# Mutating an antibody Fv against a Flavobacteriales acyl-CoA thioester hydrolase

The target was an acyl-CoA thioester hydrolase from Flavobacteriales, possibly just one domain of it. The site combined a strand-loop-strand segment with the C-terminal tail and part of a helix near the N-terminus.

Target sequence: MGLLLELKIKKTIMTLEEKILKAETRIFKAVFPSTTNHYDTLFGGTALYHMDEVAFIAATRFSRQKMVTVSSDKIDFKKPIPAGTIIELVGSVTHVGNTSLKVKVEIFIEQMYSDNREKAITGEFTFVAIDDDKQPVSIIKD

Starting Fv, VH and VL: VH: EVQLQQSGAELVRPGALVKLSCKASGFTFTNYDVHWVKQRPEQGLEWIGWIDLLVGLAIYDPRFRGKASITADTSSNTAYLQLSSLTSEDAAVYYCATQNGLIPGLEFYWGQGTTLTVSA VL: DIQMTQSPSSLFASLGGKVTITCKASQDIGNLLAWFQHKPGKGPRLLIHYASNLAPGIPSRFSGSGSGRDYSFSISNLEPEDIATYYCLQIYTPYTFGGGTKLEIK

In silico complex, binder last:
């Protein structure tokens, strides 16, 4: 009765919501003493480097275009990140403009030997899509 | 509440240049795109281009390149459409519209329109 | 450039009735389609976004549907204030309007 219905495979362009979900980027890192200051907490500059990388990956995975960072805003260092913890960086596309994207990056501290997890840092990164001549192009292509 | 107030009607001569304005209130101006749309008498709507207010960059329909220039002044919350080398084909009502991007949700608000007349 | 074919170009309908307007895109636009109402002397008004989602403050008698290339817009329980021209707009890239549909109510 329904044997022919299963043959209909819908292969069309993804919705914006599907592209946002697929572009979400999650990275886990251990915080070793070599990446910490003399108070045994992660250097702020190292944290920002990781955040920029995660944001860039999310922006690129969403758009599949050349993306350049134009600003970083609203960087909020809520808690220091101790050595001997795990951090989770999550980059999510939160705004899709016509030529620009915003990516929210959150860093969570996770304890090594328990399931405790808490937000330590947030930030927002803005990217513009460009062509080979560095001219702005629409975020949505095809 | 988002409001767009466009400049008043313009009467201009062929070959001249005109600059139309669109003043926004009720939102942070740099978080929106501003679009310009043309409507000739008894015709449909024609998209001209937009400016991304977050980064200050404008994109145009190819048919309007060389004709239209879109700029903005964030200090006065005003976007502009400049039309050059005017001809009778440019006589139309021009609308500005704001768009809060495509995500998180589409918001799209329009100004009241500015009538441009080109007379010999 | 994505072409939007909107039909019909004009409609007559009765108060309390229902009308349906269609737009066909020249390619798949992934539900990146909006519907606008345009009355003389005013700017257009957003009714439907993402093919089927009502904009804030829009009555539920307005509806949209479709996917891929084929989209429909309907108004039920027609009221006198619904006299207007209606447009679809694809927001995929670059933006293109349909030709418009003028609705008159007798």
């Amino acid at each position: 009765m329904g044997l022919l219905l299963e043959l209909k495979i819908k292969k069309t362009i993804m919705t914006l919501e599907e592209k946002i979900l697929k572009a979400e980027t999650r990275i886990f890192k251990a915080v070793f003493p070599s990446t910490t200051n003399h108070y045994d907490t992660l250097f702020g500059g190292t944290a920002l480097y990781h955040m920029d990388e995660v944001a860039f990956i999310a922006a690129t995975r969403f758009s599949r275009q050349k993306m350049v960072t134009v600003s970083s805003d609203k960087i909020d260092f809520k808690k220091p990140i101790p050595a001997g913890t795990i951090i989770e960086l999550v980059g999510s596309v939160t705004h899709v403009g016509n030529t620009s994207l915003k990516v929210k990056v959150e860093i969570f501290i996770e304890q090594m030997y328990s399931d405790n997890r808490e937000k330590a840092i947030t930030g927002e990164f803005t990217f513009v899509a460009i062509d080979d001549d560095k001219q702005p192009v629409s975020i949505i292509k095809d | 509440e988002v409001q767009l107030q466009q400049s008043g009607a313009e009467l201009v001569r062929p070959g001249a240049l005109v600059k139309l304005s669109c003043k926004a209130s009720g939102f942070t101006f740099t978080n929106y795109d501003v679009h310009w749309v043309k409507q000739r008498p008894e015709q449909g709507l024609e998209w001209i281009g937009w400016i991304d207010l977050l980064v200050g960059l404008a994109i145009y329909d190819p048919r309007f390149r060389g004709k239209a220039s879109i700029t903005a002044d964030t200090s006065s919350n005003t976007a502009y459409l400049q039309l050059s080398s005017l001809t009778s084909e440019d006589a139309a009502v021009y609308y500005c519209a704001t768009q809060n991007g495509l995500i998180p949700g589409l918001e799209f608000y329009w100004g009241q329109g500015t009538t441009l007349t080109v007379s010999a | 450039d994505i072409q939007m074919t909107q039909s019909p170009s004009s409609l007559f309908a009765s108060l309390g009735g229902k009308v349906t307007i269609t737009c066909k895109a020249s390619q798949d636009i992934g539900n990146l389609l909006a519907w606008f109402q345009h009355k003389p002397g005013k700017g257009p008004r957003l009714l439907i976004h993402y093919a089927s989602n009502l904009a804030p403050g829009i009555p539920s008698r307005f509806s949209g549907s479709g996917s891929g290339r084929d989209y429909s817009f309907s108004i039920s329980n027609l009221e006198p204030e619904d006299i207007a021209t209606y447009y679809c707009l694809q927001i995929y890239t670059p933006y293109t309007f349909g030709g418009g549909t003028k609705l008159e109510i007798k």

Nothing here was measured: the structures were predicted, and each change in binding reflects a computed assessment of the interface. Antibody residues are marked VH or VL and numbered sequentially along each chain, not by an antibody scheme; unmarked residues belong to the target.

In the starting model, all three VH CDRs and VL CDR-L3 gathered around the Gly97 to Thr99 loop and its flanking strands. CDR-H2 and CDR-L3 also reached the tail, while CDR-H3 and CDR-L1 met the helix around Leu16.

## VH Ile59Lys

Compared with the starting design, VH Ile59Lys was predicted to bind more weakly. The CDR-H2 isoleucine had rested against Thr99, Pro136 and Val137, and the lysine mutant could not be placed reliably. A flexible, charged side chain probably suited this largely nonpolar patch less well, so isoleucine stayed.

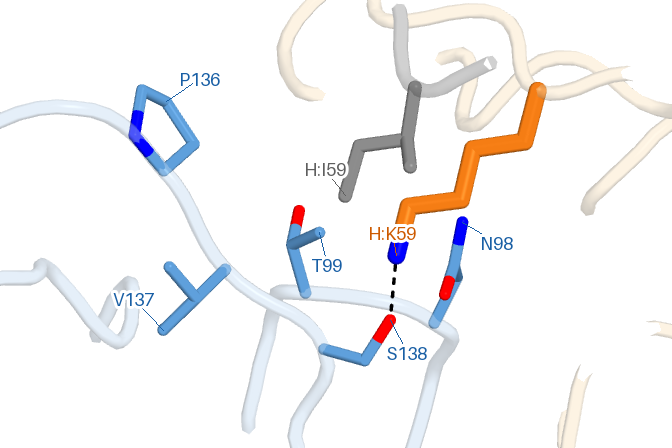
VH Ile59Lys near Thr99, Pro136 and Val137, with the old side chain gray, the new one orange and target residues blue. The close-ups each come from a single predicted structure, whose polar contacts are dashed; the discussion ignores those that don't recur across predictions.

## VH Leu102Tyr

Once VH Leu102Tyr was in place, the Fv was predicted to bind more tightly. The CDR-H3 leucine had contacted Leu16, Val96 and Ile140, with a backbone-to-backbone hydrogen bond to Val96. Tyrosine kept all of that, extended to Gly97 and Asn98, and hydrogen-bonded to Asn98. A ring with a polar tip plausibly suited a hydrophobic patch bordered by a polar loop. This became the best design so far.

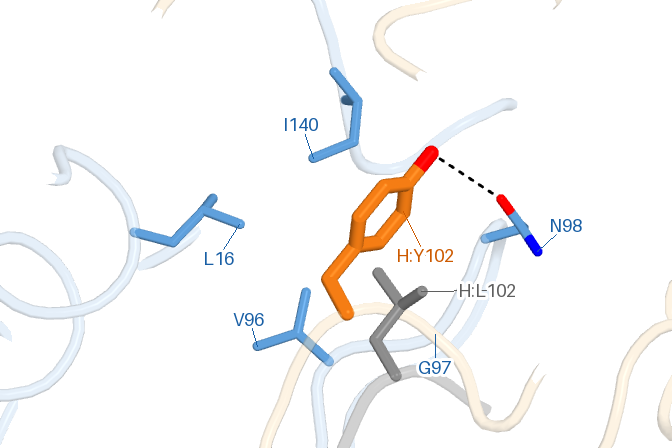
VH Leu102Tyr with Leu16, Val96, Gly97, Asn98 and Ile140.

## VH Leu54Phe

Against the best design so far, VH Leu54Phe left predicted binding about the same. The CDR-H2 leucine had only grazed Val70, Ser100, Thr126 and Val128, whereas phenylalanine settled against Val70 and Thr126. There was apparently room for a ring, but the closer contact brought no clear benefit, and leucine was kept.

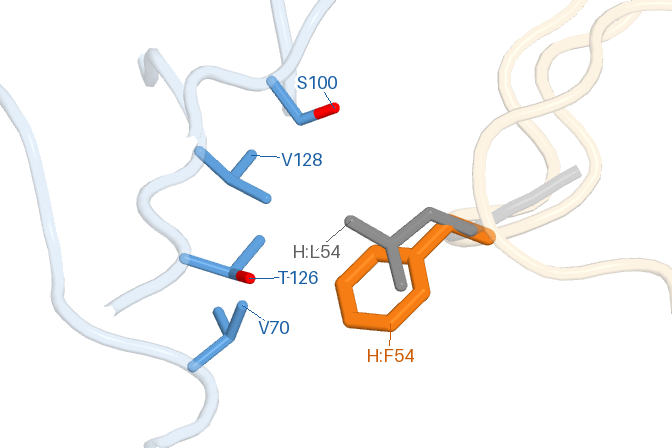
VH Leu54Phe with Val70, Ser100, Thr126 and Val128.

## VH Asp33Glu

Next came VH Asp33Glu, which hurt predicted binding. The CDR-H1 aspartate had sat against Asn98 and hydrogen-bonded to it; with glutamate, the binding mode became uncertain. Since the charge was unchanged, the extra methylene may have put the carboxylate beyond its partner or crowded the loop. The mutation was dropped.

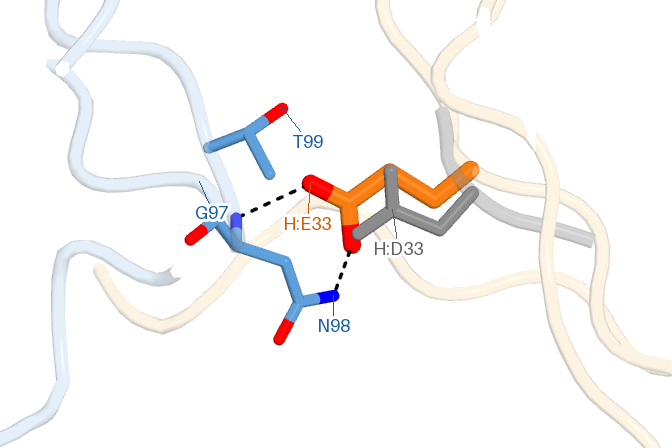
VH Asp33Glu beside Gly97, Asn98 and Thr99.

## VH Leu57Tyr

For VH Leu57Tyr, predicted binding improved on the best design so far. Leucine at this CDR-H2 position had contacted Pro136, and tyrosine covered Gln135 as well. Aromatic rings often stack well on proline, which may explain the gain. The mutation was carried forward alongside VH Tyr102.

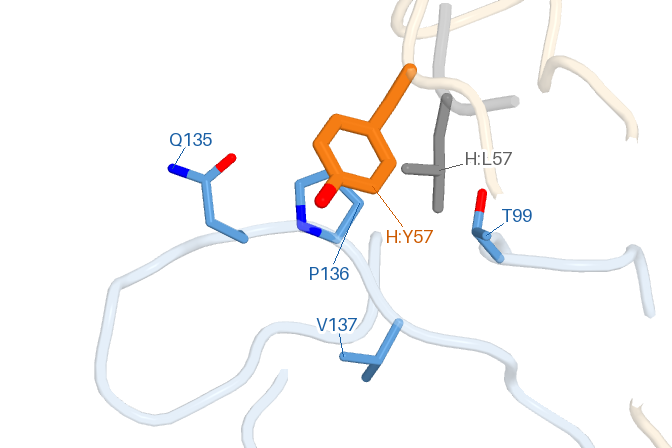
VH Leu57Tyr with Thr99, Gln135, Pro136 and Val137.

## VH Pro104Leu

With VH Pro104Leu, the Fv's predicted hold on the target loosened sharply. The CDR-H3 proline had merely brushed Thr94 and His95, and the mutant had no dependable placement. Such light contacts did not explain the loss. Proline restricts the backbone, so it may have been shaping the loop in this particular background. The mutant was set aside.

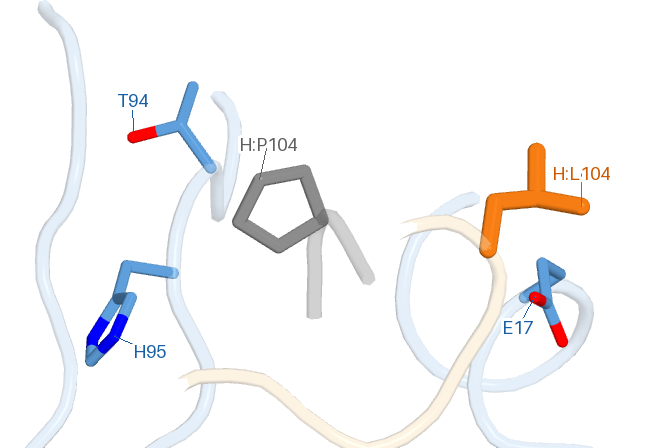
VH Pro104Leu, laid onto the earlier design's pose, near Glu17, Thr94 and His95.

## VH Asp52Asn

Relative to the best design so far, VH Asp52Asn was predicted to bind far more weakly. The CDR-H2 aspartate had hydrogen-bonded to Thr99, and the asparagine mutant no longer docked convincingly. Asparagine is nearly the same size but is neutral and swaps an acceptor oxygen for a donor group. That suggested the carboxylate itself mattered, and aspartate stayed.

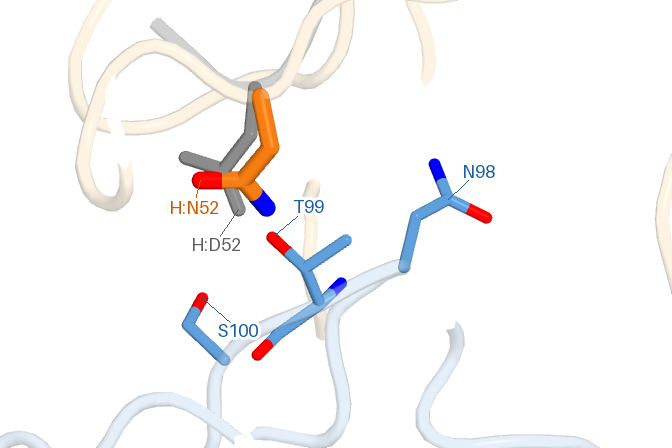
VH Asp52Asn, laid onto the earlier design's pose, beside Asn98, Thr99 and Ser100.

## VH Tyr32His, VH Pro104Leu and VL Ile91Leu

Once VH Tyr32His, VH Pro104Leu and VL Ile91Leu went in together, the Fv was predicted to bind far more tightly. VH Leu104 lay against Glu17 on the helix, where proline had been skimming Thr94 and His95. VH position 32, in CDR-H1, made no consistent target contact with either side chain. VL position 91, in CDR-L3, went from no consistent contact to a light touch on Ile140.

The interface also shifted elsewhere. The VH Asn31 backbone gained a hydrogen bond to His95, and VH Trp50 gained hydrogen bonds to Asn98, including through its own backbone. VH Asp33 and VH Gln99 lost their earlier bonds to Asn98, though VH Asp33 now bonded to that residue's backbone. VH Tyr57 lost contact with Gln135.

VH Pro104Leu had been damaging alone, so its effect evidently depended on its companions. The combination may have let the loops seat differently, but no single mutation could be credited. All three were carried forward.

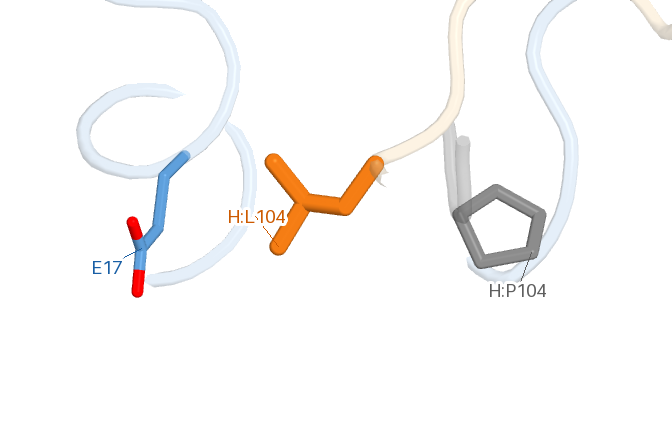
VH Pro104Leu beside Glu17, with the old binder laid onto the new pose.

## VH Asp52Leu

Against the new best design, VH Asp52Leu was predicted to make a much poorer binder. The aspartate by now touched Asn98 and hydrogen-bonded to both the backbones and side chains of Thr99 and Ser100. Leucine's side chain can make none of those bonds, and the modelled complex became unreliable. As with asparagine, losing the carboxylate was the likely cause, so the mutation was dropped.

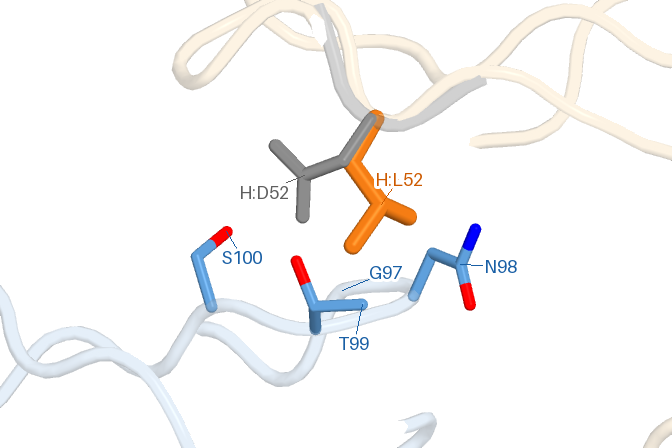
VH Asp52Leu, laid onto the earlier design's pose, with Gly97, Asn98, Thr99 and Ser100.

## VH Asp33Pro, VH Asn100Ile and VL Tyr92Phe

Then came VH Asp33Pro with VH Asn100Ile and VL Tyr92Phe, which badly hurt predicted binding. VH Asp33 had bonded to the Asn98 backbone, the backbone of VH Asn100 in CDR-H3 had bonded to His95, and VL Tyr92 had lain against Ile140 and Lys141. No trustworthy arrangement emerged for the mutant. Losing the aspartate was a reasonable suspect, but the three effects could not be separated. None was kept.

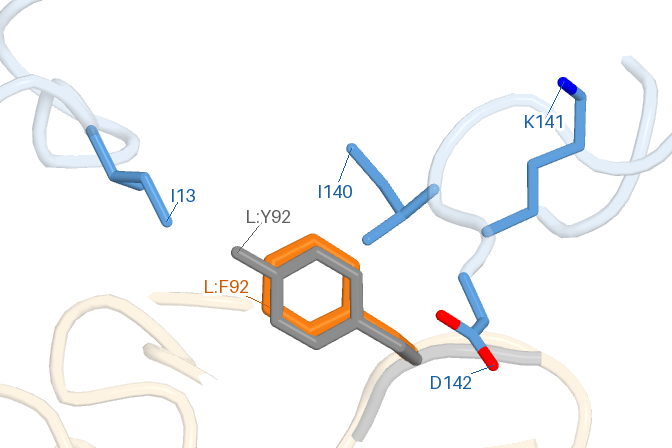
VL Tyr92Phe, laid onto the earlier design's pose, with Ile13, Ile140, Lys141 and Asp142.

## VL Gly30Ser, VL Leu91Met and VL Thr93Tyr

For VL Gly30Ser, VL Leu91Met and VL Thr93Tyr together, predicted binding deteriorated greatly. VL Gly30 and VL Leu91 had only grazed Ile13 and Ile140, respectively. VL Thr93 was much more involved, touching Ser138 and Lys141 and hydrogen-bonding to Ser138 and the backbones of Ile140 and Asp142. The mutant's position on the target was unresolved. A bulky tyrosine might have disrupted this close pairing with the tail, though it was not tested alone. The set was discarded.

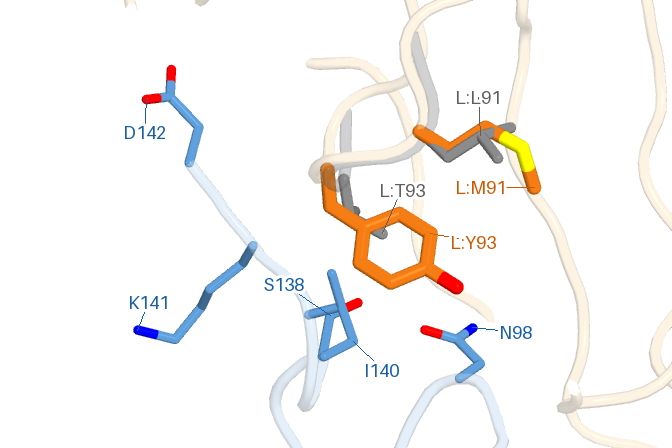
VL Thr93Tyr and VL Leu91Met, laid onto the earlier design's pose, with Asn98, Ser138, Ile140, Lys141 and Asp142.

## VH Trp50Tyr

With VH Trp50Tyr, the predicted grip on the target slackened markedly. The CDR-H2 tryptophan had pressed against Asn98 and hydrogen-bonded to it, while the tyrosine mutant found no well-defined fit. Tyrosine has a smaller ring and puts its hydrogen-bond donor elsewhere, so being aromatic was apparently not enough. Tryptophan stayed.

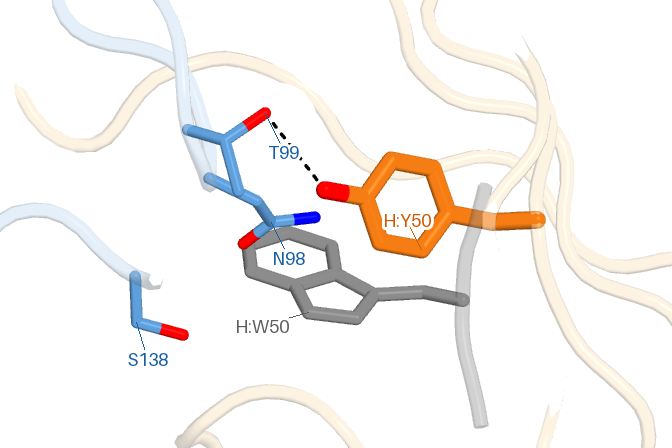
VH Trp50Tyr near Asn98, Thr99 and Ser138.

## VH Asp33Tyr

Compared with the best design so far, VH Asp33Tyr was far weaker in predicted binding. Aspartate had nestled against Asn98 and bonded to its backbone; the tyrosine mutant could not be positioned with any certainty. The ring was probably too large to reproduce that close polar contact, and it was not kept.

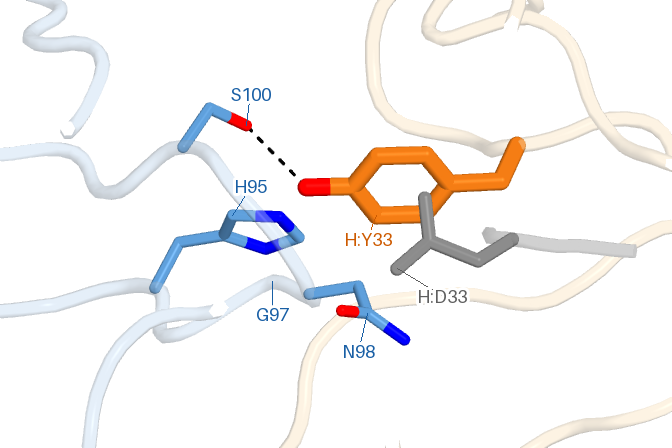
VH Asp33Tyr with His95, Gly97, Asn98 and Ser100.

## VH Asp33Met

Once VH Asp33Met was introduced, the Fv was predicted to bind much more loosely. Methionine offered little to replace aspartate's hydrogen bond to the Asn98 backbone, and the docking was again uncertain. Taken with glutamate and tyrosine, this suggested a need for a side chain both short and polar. Aspartate was retained.

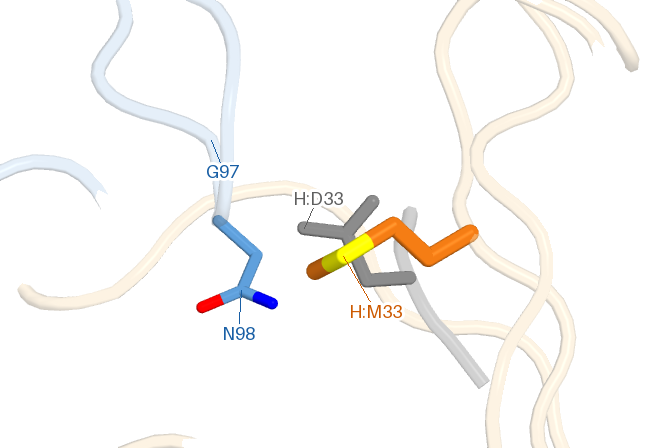
VH Asp33Met beside Gly97 and Asn98.

## What this target wants from a binder

The best design overall carried VH Tyr32His, VH Leu57Tyr, VH Leu102Tyr, VH Pro104Leu and VL Ile91Leu. It was predicted to bind far better than the starting Fv, with a confidently modelled interface.

Final Fv: VH: EVQLQQSGAELVRPGALVKLSCKASGFTFTNHDVHWVKQRPEQGLEWIGWIDLLVGYAIYDPRFRGKASITADTSSNTAYLQLSSLTSEDAAVYYCATQNGYILGLEFYWGQGTTLTVSA VL: DIQMTQSPSSLFASLGGKVTITCKASQDIGNLLAWFQHKPGKGPRLLIHYASNLAPGIPSRFSGSGSGRDYSFSISNLEPEDIATYYCLQLYTPYTFGGGTKLEIK

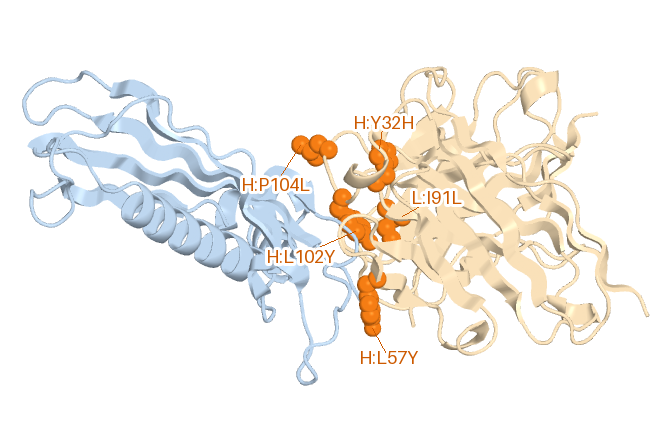
The whole final complex, with the target pale blue, the binder pale orange and side chains that differ from the start shown as orange spheres.

The predictions favored precise polar recognition of Asn98, Thr99 and Ser100, using short carboxylates at VH 33 and VH 52 and tryptophan at VH 50. Every replacement tried at these positions lowered predicted binding, even the conservative ones.

Around that core, they favored tyrosine at VH 102, over Leu16, Val96 and Ile140, and at VH 57, against Pro136. VH 59 preferred isoleucine to lysine, while VH 54 accepted leucine or phenylalanine. Leucine at VH 104 was favored only in company with VH His32 and VL Leu91.

The final model also used backbone hydrogen bonds from VH Asn31 and VH Asn100 to His95, and held the target's tail with VL Tyr92 and VL Thr93, although none of these was mutated alone. Overall, the predictions argued against lengthening or neutralizing the two aspartates, shrinking the tryptophan, putting lysine on the nonpolar patch, or judging a loop mutation apart from its neighbors.